# Reshaping a minibinder against acyl-CoA thioesterase YciA

The target is the acyl-CoA thioesterase YciA: MSITPSQQPAAPNPGVETLPDWPEGKHATLRVVPMPADANYYGDVFGGWIMSHIDVAGAIVAAQLAQGRVGTVAVNAMQFRQPVGVGDLLAFYAEITRVGTTSVTVRVDVFAQRRLIGDIVKVTEATLTYVAMDEAGKKRKLPTA

The starting minibinder is: STETRIYTIVIELDDGSLFVVAGKVEKEDDEITYSLEIVSDDDNVRKYSIVLQKAFRLVDKIV

Modelled complex:
């Protein structure tokens, strides 16, 4: 007995790429679920909320390298690729891409798992530059290896 | 099509201090790319994160 499967699932919308799982071989720096207060009336999460969490994620890895406080001097680039909804599970993957005398450049990739259907999509990517600072808030050199 | 806008953003904090942020927004079809950088020689960078967050929120509202 054979059962002809129903026809192929509906094609995804053009320009939307879904993933079957989280990025392989990487650990998320930050995971968070936006709440209604983080969004407008329609449930679309504010870009500022997303940016703030990107900044936190990048600062975590930068501060570990700096062995101390860092301050954000630039958002070199930040692209919003897909909207983020209340209840999405966000995962932020931060990776250092450049180390200068006082500065650390970090790439942050942001993925969302859609709450009800489980699709994982890349929603934002960014590059930020942080500088090391002392307790007075002044720029300082990064520690040597 | 591609649309690029350049912004000079002045952020005033509660203590009256002023910061200049150079901004760029590139819009191509459904993608928007933001670039923001503080234009300052100040050695003290403690306030930079909040300045950049305020600048972004302003630009995001008008885009």
């Amino acid at each position: 007995m054979s059962i002809t499967p129903s026809q192929q699932p509906a094609a995804p919308n053009p320009g939307v790429e879904t993933l079957p799982d989280w990025p392989e071989g990487k650990h998320a720096t930050l995971r968070v679920v936006p709440m209604p207060a983080d969004a407008n009336y329609y449930g679309d999460v504010f870009g500022g909320w997303i940016m703030s969490h990107i900044d936190v994620a990048g600062a975590i890895v930068a501060a570990q390298l700096a062995q101390g406080r860092v301050g954000t001097v630039a958002v070199n680039a930040m692209q919003f690729r897909q909207p983020v909804g209340v209840g999405d599970l966000l995962a932020f993957y931060a990776e250092i891409t450049r180390v200068g005398t006082t500065s650390v450049t970090v790439r942050v990739d942001v993925f969302a798992q859609r709450r009800l259907i489980g699709d994982i999509v890349k929603v934002t990517e960014a590059t930020l530059t942080y500088v090391a600072m002392d307790e007075a808030g002044k720029k300082r050199k990064l520690p040597t290896a | 099509s591609t649309e690029t806008r350049i912004y000079t953003i002045v952020i005033e904090l509660d203590d009256g201090s002023l910061f200049v942020v150079a901004g760029k927004v590139e819009k191509e079809d459904d993608e928007i790319t933001y670039s923001l950088e503080i234009v300052s020689d100040d050695d003290n960078v403690r306030k930079y994160s909040i300045v950049l967050q305020k600048a972004f929120r302003l630009v995001d509202k008008i885009v």

Every structure and every effect on binding described here is a prediction, plausible but never measured.

## The third strand and the loop beyond it

Candidate 1 combines p.Ile32Asn, p.Tyr34Phe, p.Arg46Tyr and p.Tyr48Leu, and scores far below the starting design. No reliable pose emerges, so the damage cannot be located. In the starting complex, binder Tyr34 makes a backbone hydrogen bond to target Met78, Arg46 bonds to the backbone of target Glu135 and Ala136, and helical Tyr48 rests on target Thr72 and Val73.

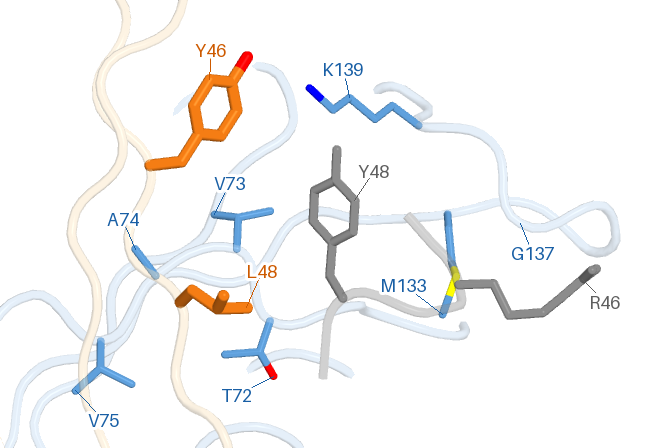
Binder p.Arg46Tyr and p.Tyr48Leu are overlaid on the earlier pose near target Thr72, Val73 and Met133, with old side chains gray, new ones orange and target residues blue. Here and below, any dashes link polar atoms that lie close in one sampled model; the description keeps to bonds found in a majority of the models.

With p.Ile38Val and p.Asn44His, candidate 2 sends computed binding sharply down. Binder residue 38 keeps its backbone bond to target Val73, but His44 loses the asparagine's hold on target Ala136 and Gly137. Neighbouring loop bonds to target Glu135, Gly137 and Lys139 also vanish, suggesting that the loop is unseated.

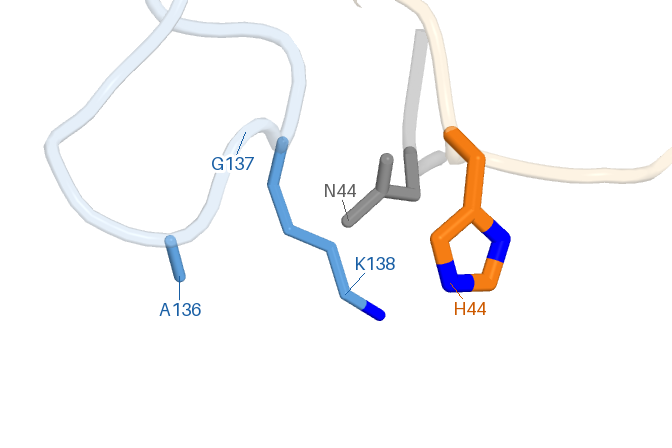
Binder p.Asn44His is shown beside target Ala136, Gly137 and Lys138.

Candidate 3 carries p.Glu31Val, p.Val45Tyr, p.Arg46Ser and p.Leu52Phe, and scores above the starting design, becoming the incumbent with all four retained. The larger aromatics reach further: binder Tyr45 adds target Val73 to its contacts with Val131, Met133 and Lys139, while helical Phe52 adds target Val75. Binder Ser46 removes a positive charge near target Arg69, and Val31 trades a salt bridge to target Arg81 for packing. Fuller burial and less repulsion are plausible causes, but the pose also shifts, and no one mutation can claim the gain.

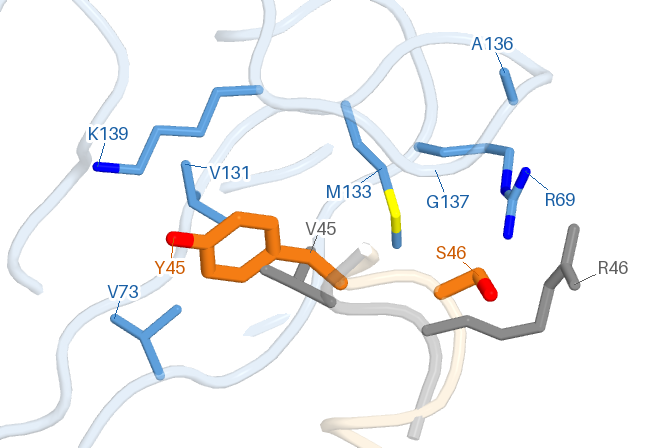
Binder p.Val45Tyr and p.Arg46Ser appear with target Arg69, Val73, Val131 and Met133.

## Packing along the strand and helix

Computed binding drops steeply for candidate 4, which brings p.Ile32Met, p.Tyr34Met, p.Tyr48Phe and p.Asp60Glu. The strand's backbone bonds to target Met78 and Phe80 survive, but binder Met34 lacks the ring's packing on target Met51 and Phe80. On the helix, Glu60 leaves target Phe46, and Gln53 stops bonding to target Ser52. Backbone pairing alone seems insufficient.

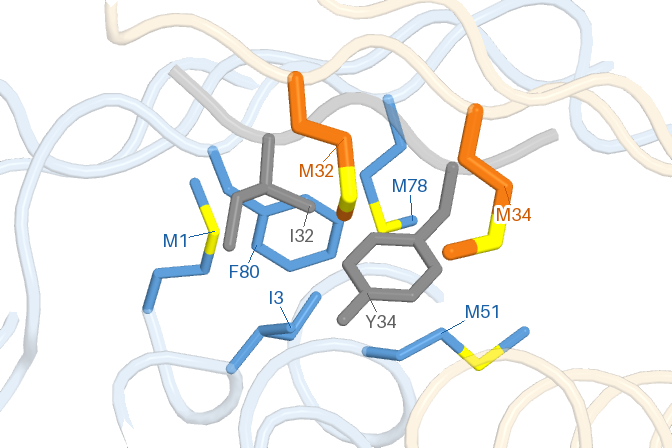
Binder p.Tyr34Met and p.Ile32Met are drawn with target Met51, Met78 and Phe80.

Candidate 5, with p.Asp43Tyr and p.Phe52Met, scores below the incumbent. The neutral tyrosine forfeits binder Asp43's salt bridge to target Lys138 and only grazes that loop. Binder Met52 gains target Met51 but loses Val73; a flexible chain may cover this surface less well than a flat ring.

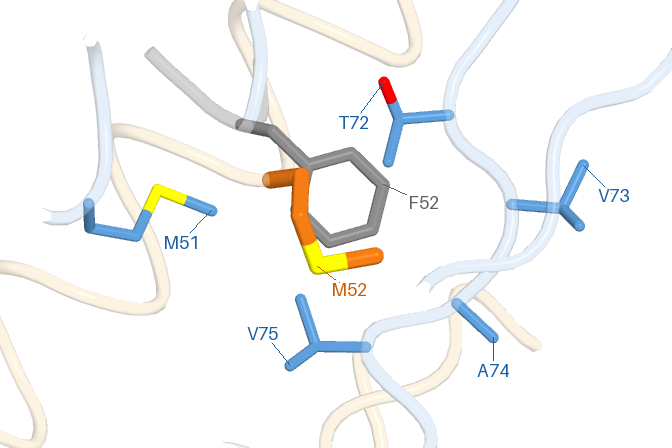
Binder p.Phe52Met is seen against target Met51 and Thr72 through Val75.

For candidate 6, p.Val31Ile and p.Ser35Met, computed binding goes down. Binder Ile31 packs on target Gln79 instead of Arg81, while Met35, like the serine, hardly engages the target strand. The added bulk apparently buys little, and binder Val59 loses touch with target Met51.

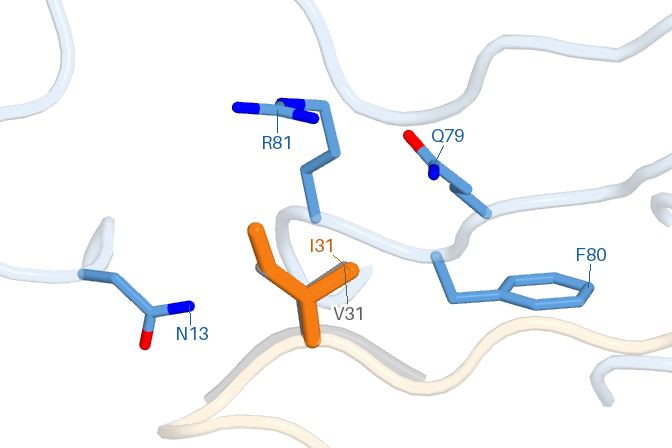
Binder p.Val31Ile is pictured with target Gln79, Phe80 and Arg81.

Candidate 7 pairs p.Leu36Ile with p.Asn44Asp, and computed binding goes up; both mutations pass into the new incumbent. The contacts do not explain why. Binder Ile36 keeps the leucine's backbone bond and packing with target Val75, while Asp44 actually loosens contact with target Ala136 and Gly137. Perhaps the β-branched isoleucine steadies the strand, or the aspartate suits the nearby target Lys138 and Lys139.

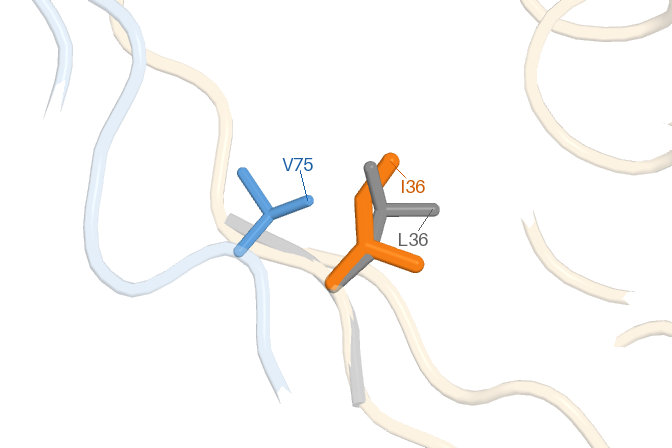
Binder p.Leu36Ile sits beside target Val75.

Candidate 8 introduces p.Tyr34Met, p.Ile36Val, p.Gln53Glu and p.Asp60Glu, and lands far below the incumbent. Binder Val36 preserves the contacts with target Val75, but Met34 gives up target Phe80 and Glu60 loses the bond to target Gly47. Binder Glu53 retains a bond to target Ser52 but none to Asp55, as might be expected when an amide donor becomes a second carboxylate.

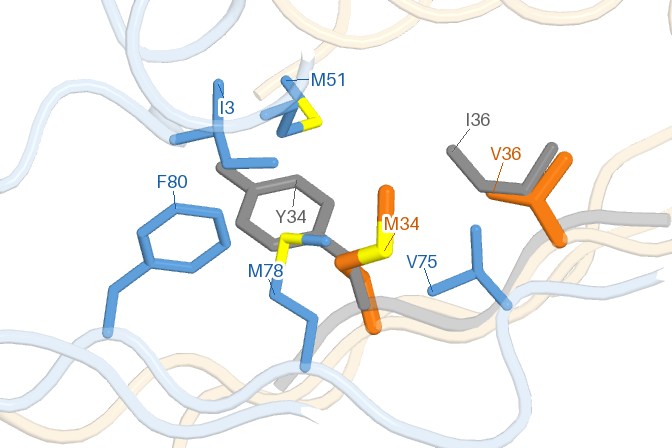
Binder p.Tyr34Met and p.Ile36Val are shown with target Met51, Val75, Met78 and Phe80.

## Where helix meets helix

The mutations in candidate 9 are p.Thr2Ile and p.Gln53Leu, and computed binding falls a long way. Binder residue 2 has no lasting target contact in either form. Leucine at 53 cannot reproduce the glutamine's hydrogen bonds to target Ser52 and Asp55, making it the likelier culprit. The pose moves, and the salt bridge to target Lys138 breaks too.

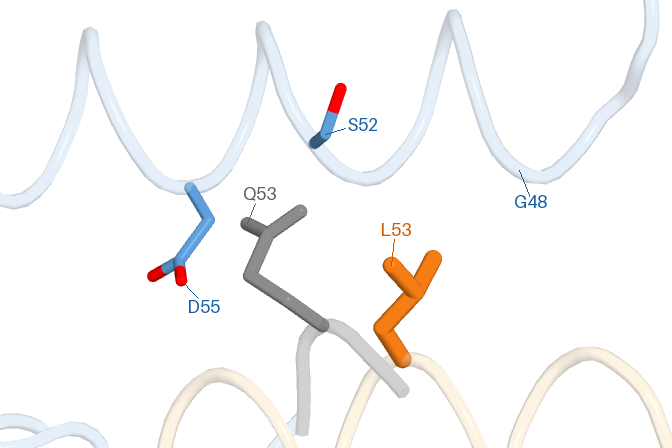
Binder p.Gln53Leu appears with target Gly48, Ser52 and Asp55.

Candidate 10 makes p.Asp44Glu, p.Phe52Leu, p.Gln53Leu and p.Arg57Ile, and scores far below the incumbent. Its placement is too uncertain to yield contacts. Binder residues 44 and 57 had little hold on the target, so I suspect the simultaneous loss of the Phe52 ring and the Gln53 amide.

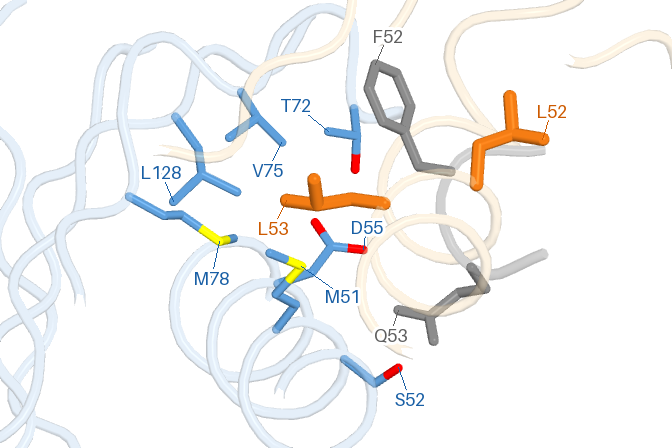
Binder p.Gln53Leu and p.Phe52Leu are superimposed on the earlier pose near target Ser52, Asp55, Thr72 and Val75.

A large fall in computed binding follows p.Ile32Val, p.Ile36Tyr, p.Asp44Tyr and p.Asp60Gln in candidate 11. Again there is no dependable pose. Tyrosine may be too bulky where binder Ile36 meets target Val75. Binder Asp60 had accepted hydrogen bonds from the backbone of target Gly47 and Gly48, a job that a longer, neutral glutamine may do less well.

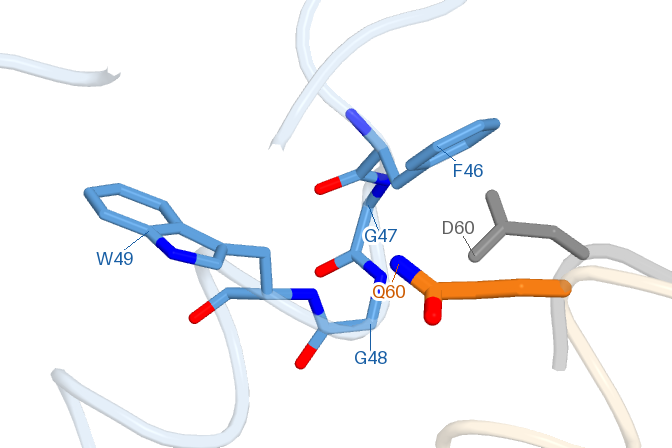
Binder p.Asp60Gln is laid over the earlier pose beside target Phe46, Gly47, Gly48 and Trp49.

Candidate 12 joins p.Tyr48Phe to p.Gln53Leu and comes in far below the incumbent. Without its hydroxyl, binder residue 48 keeps target Val73 but loses Thr72. Binder Leu53 touches target Ser52 yet makes no hydrogen bonds, so mere contact seems a poor substitute for polar pairing.

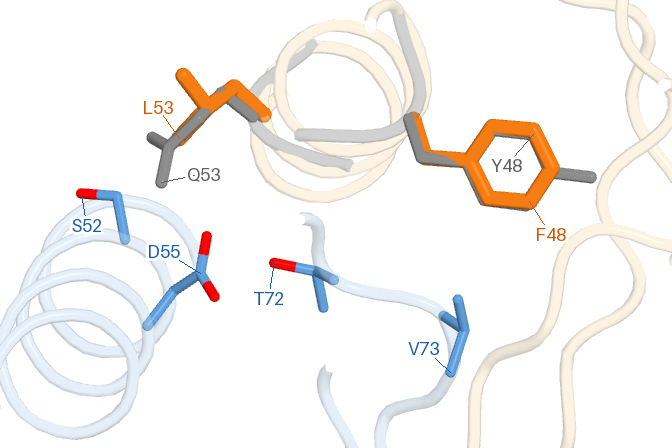
Binder p.Gln53Leu and p.Tyr48Phe are drawn with target Ser52, Asp55, Thr72 and Val73.

In candidate 13, p.Ile6Thr, p.Thr8Ile, p.Ile32Thr and p.Asp60Glu take computed binding sharply down. Binder residues 6 and 8, on the first strand, stay clear of the target and could matter through the fold. Binder Thr32 keeps its backbone bond to target Phe80, and Glu60 still bonds to both target glycines but leaves Phe46. The binder's third strand also loses packing on target Met51, Val75 and Arg81.

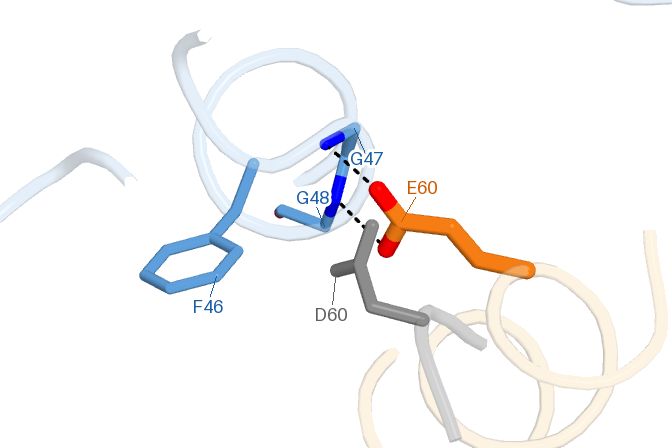
Binder p.Asp60Glu is shown against target Phe46, Gly47 and Gly48.

## Aromatics over the target strand

Candidate 14, bearing p.Tyr48Phe and p.Lys54Leu, scores below the incumbent. Binder Phe48 again loses target Thr72, while residue 54 makes no stable contact before or after. Candidate 12 shares the phenylalanine and falls further, which suggests that replacing binder Gln53 costs more than replacing Lys54.

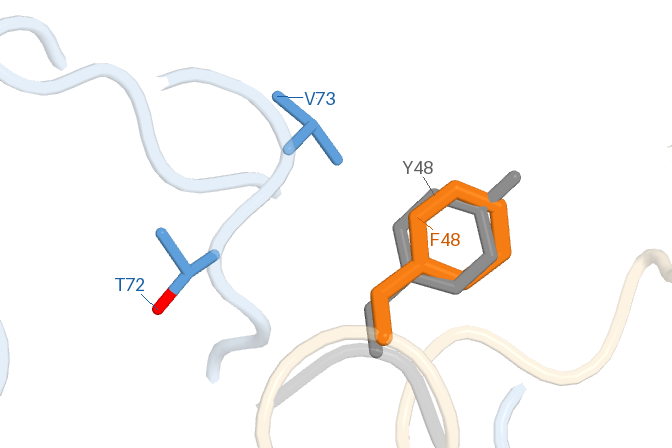
Binder p.Tyr48Phe is seen beside target Thr72 and Val73.

Candidate 15 restores three starting residues through p.Ile36Leu, p.Tyr45Val and p.Phe52Leu, adds p.Leu58Arg, and scores far below the incumbent. Binder Leu36 still holds target Val75, and Arg58 stays off the interface. Binder Val45 no longer reaches target Val73, Leu52 retains only target Thr72, and the salt bridge to target Lys138 disappears. This fits the idea that the two rings supply useful packing.

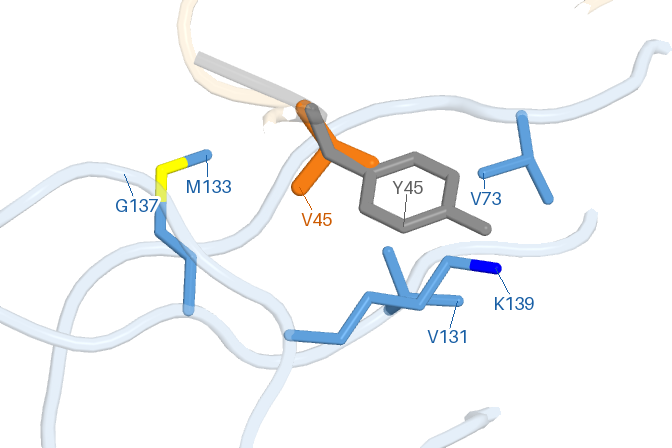
Binder p.Tyr45Val appears with target Val73, Val131, Met133 and Lys139.

With p.Ile32Leu, p.Asp44Leu, p.Phe52His and p.Gln53Arg, candidate 16 shows a steep drop in computed binding. No trustworthy pose is found. Histidine may be too polar for the patch that binder Phe52 covered, and arginine, though opposite in charge to target Asp55, may be too long to replace Gln53.

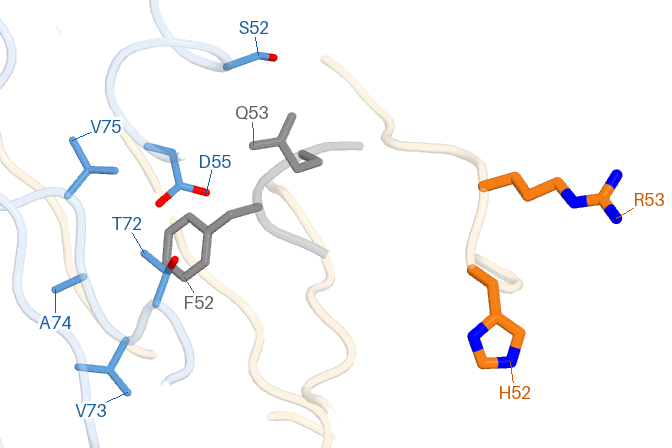
Binder p.Phe52His and p.Gln53Arg are overlaid on the earlier pose near target Ser52, Asp55 and Thr72 through Val75.

## What YciA asks of a binder

The best design is candidate 7, which has a confidently predicted interface and scores far above the start. It carries p.Glu31Val, p.Leu36Ile, p.Asn44Asp, p.Val45Tyr, p.Arg46Ser and p.Leu52Phe.

Its sequence is: STETRIYTIVIELDDGSLFVVAGKVEKEDDVITYSIEIVSDDDDYSKYSIVFQKAFRLVDKIV

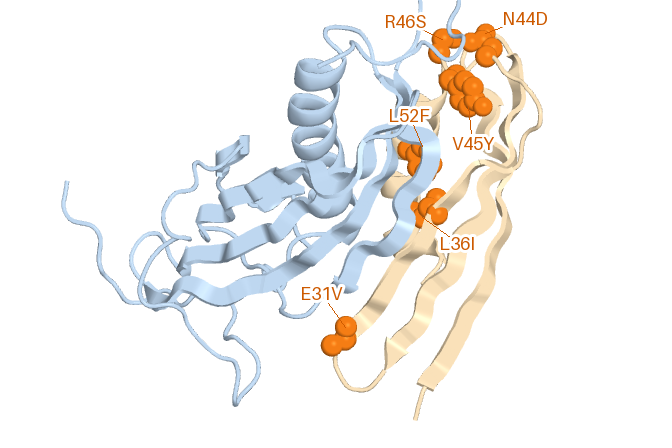
The whole final complex shows the target in pale blue and the binder in pale orange, with side chains that differ from the start as orange spheres.

No mutation is tested alone, so preferences at individual positions remain inferences. The predictions favor a binder strand whose residues 32, 34 and 36 pair through their backbone with target Phe80, Met78 and Val75, with tyrosine at 34 and isoleucine at 36 adding packing. They favor aromatic rings at binder 45, 48 and 52 over the target surface formed by Thr72 through Val75, Val131 and Met133. Binder Phe56, never varied, covers target Met51 and its surroundings.

Around that core, the predictions favor well-matched polar groups on the binder: Asp43 for target Lys138, Gln53 for target Ser52 and Asp55, and the short Asp60 for the backbone of target Gly47 and Gly48. A small, neutral residue at binder 46 appears to suit target Arg69. The changes to avoid are trading the rings for aliphatic chains, dropping the hydroxyl of binder Tyr48, lengthening Asp60 and replacing Gln53 with a hydrophobic or charged residue.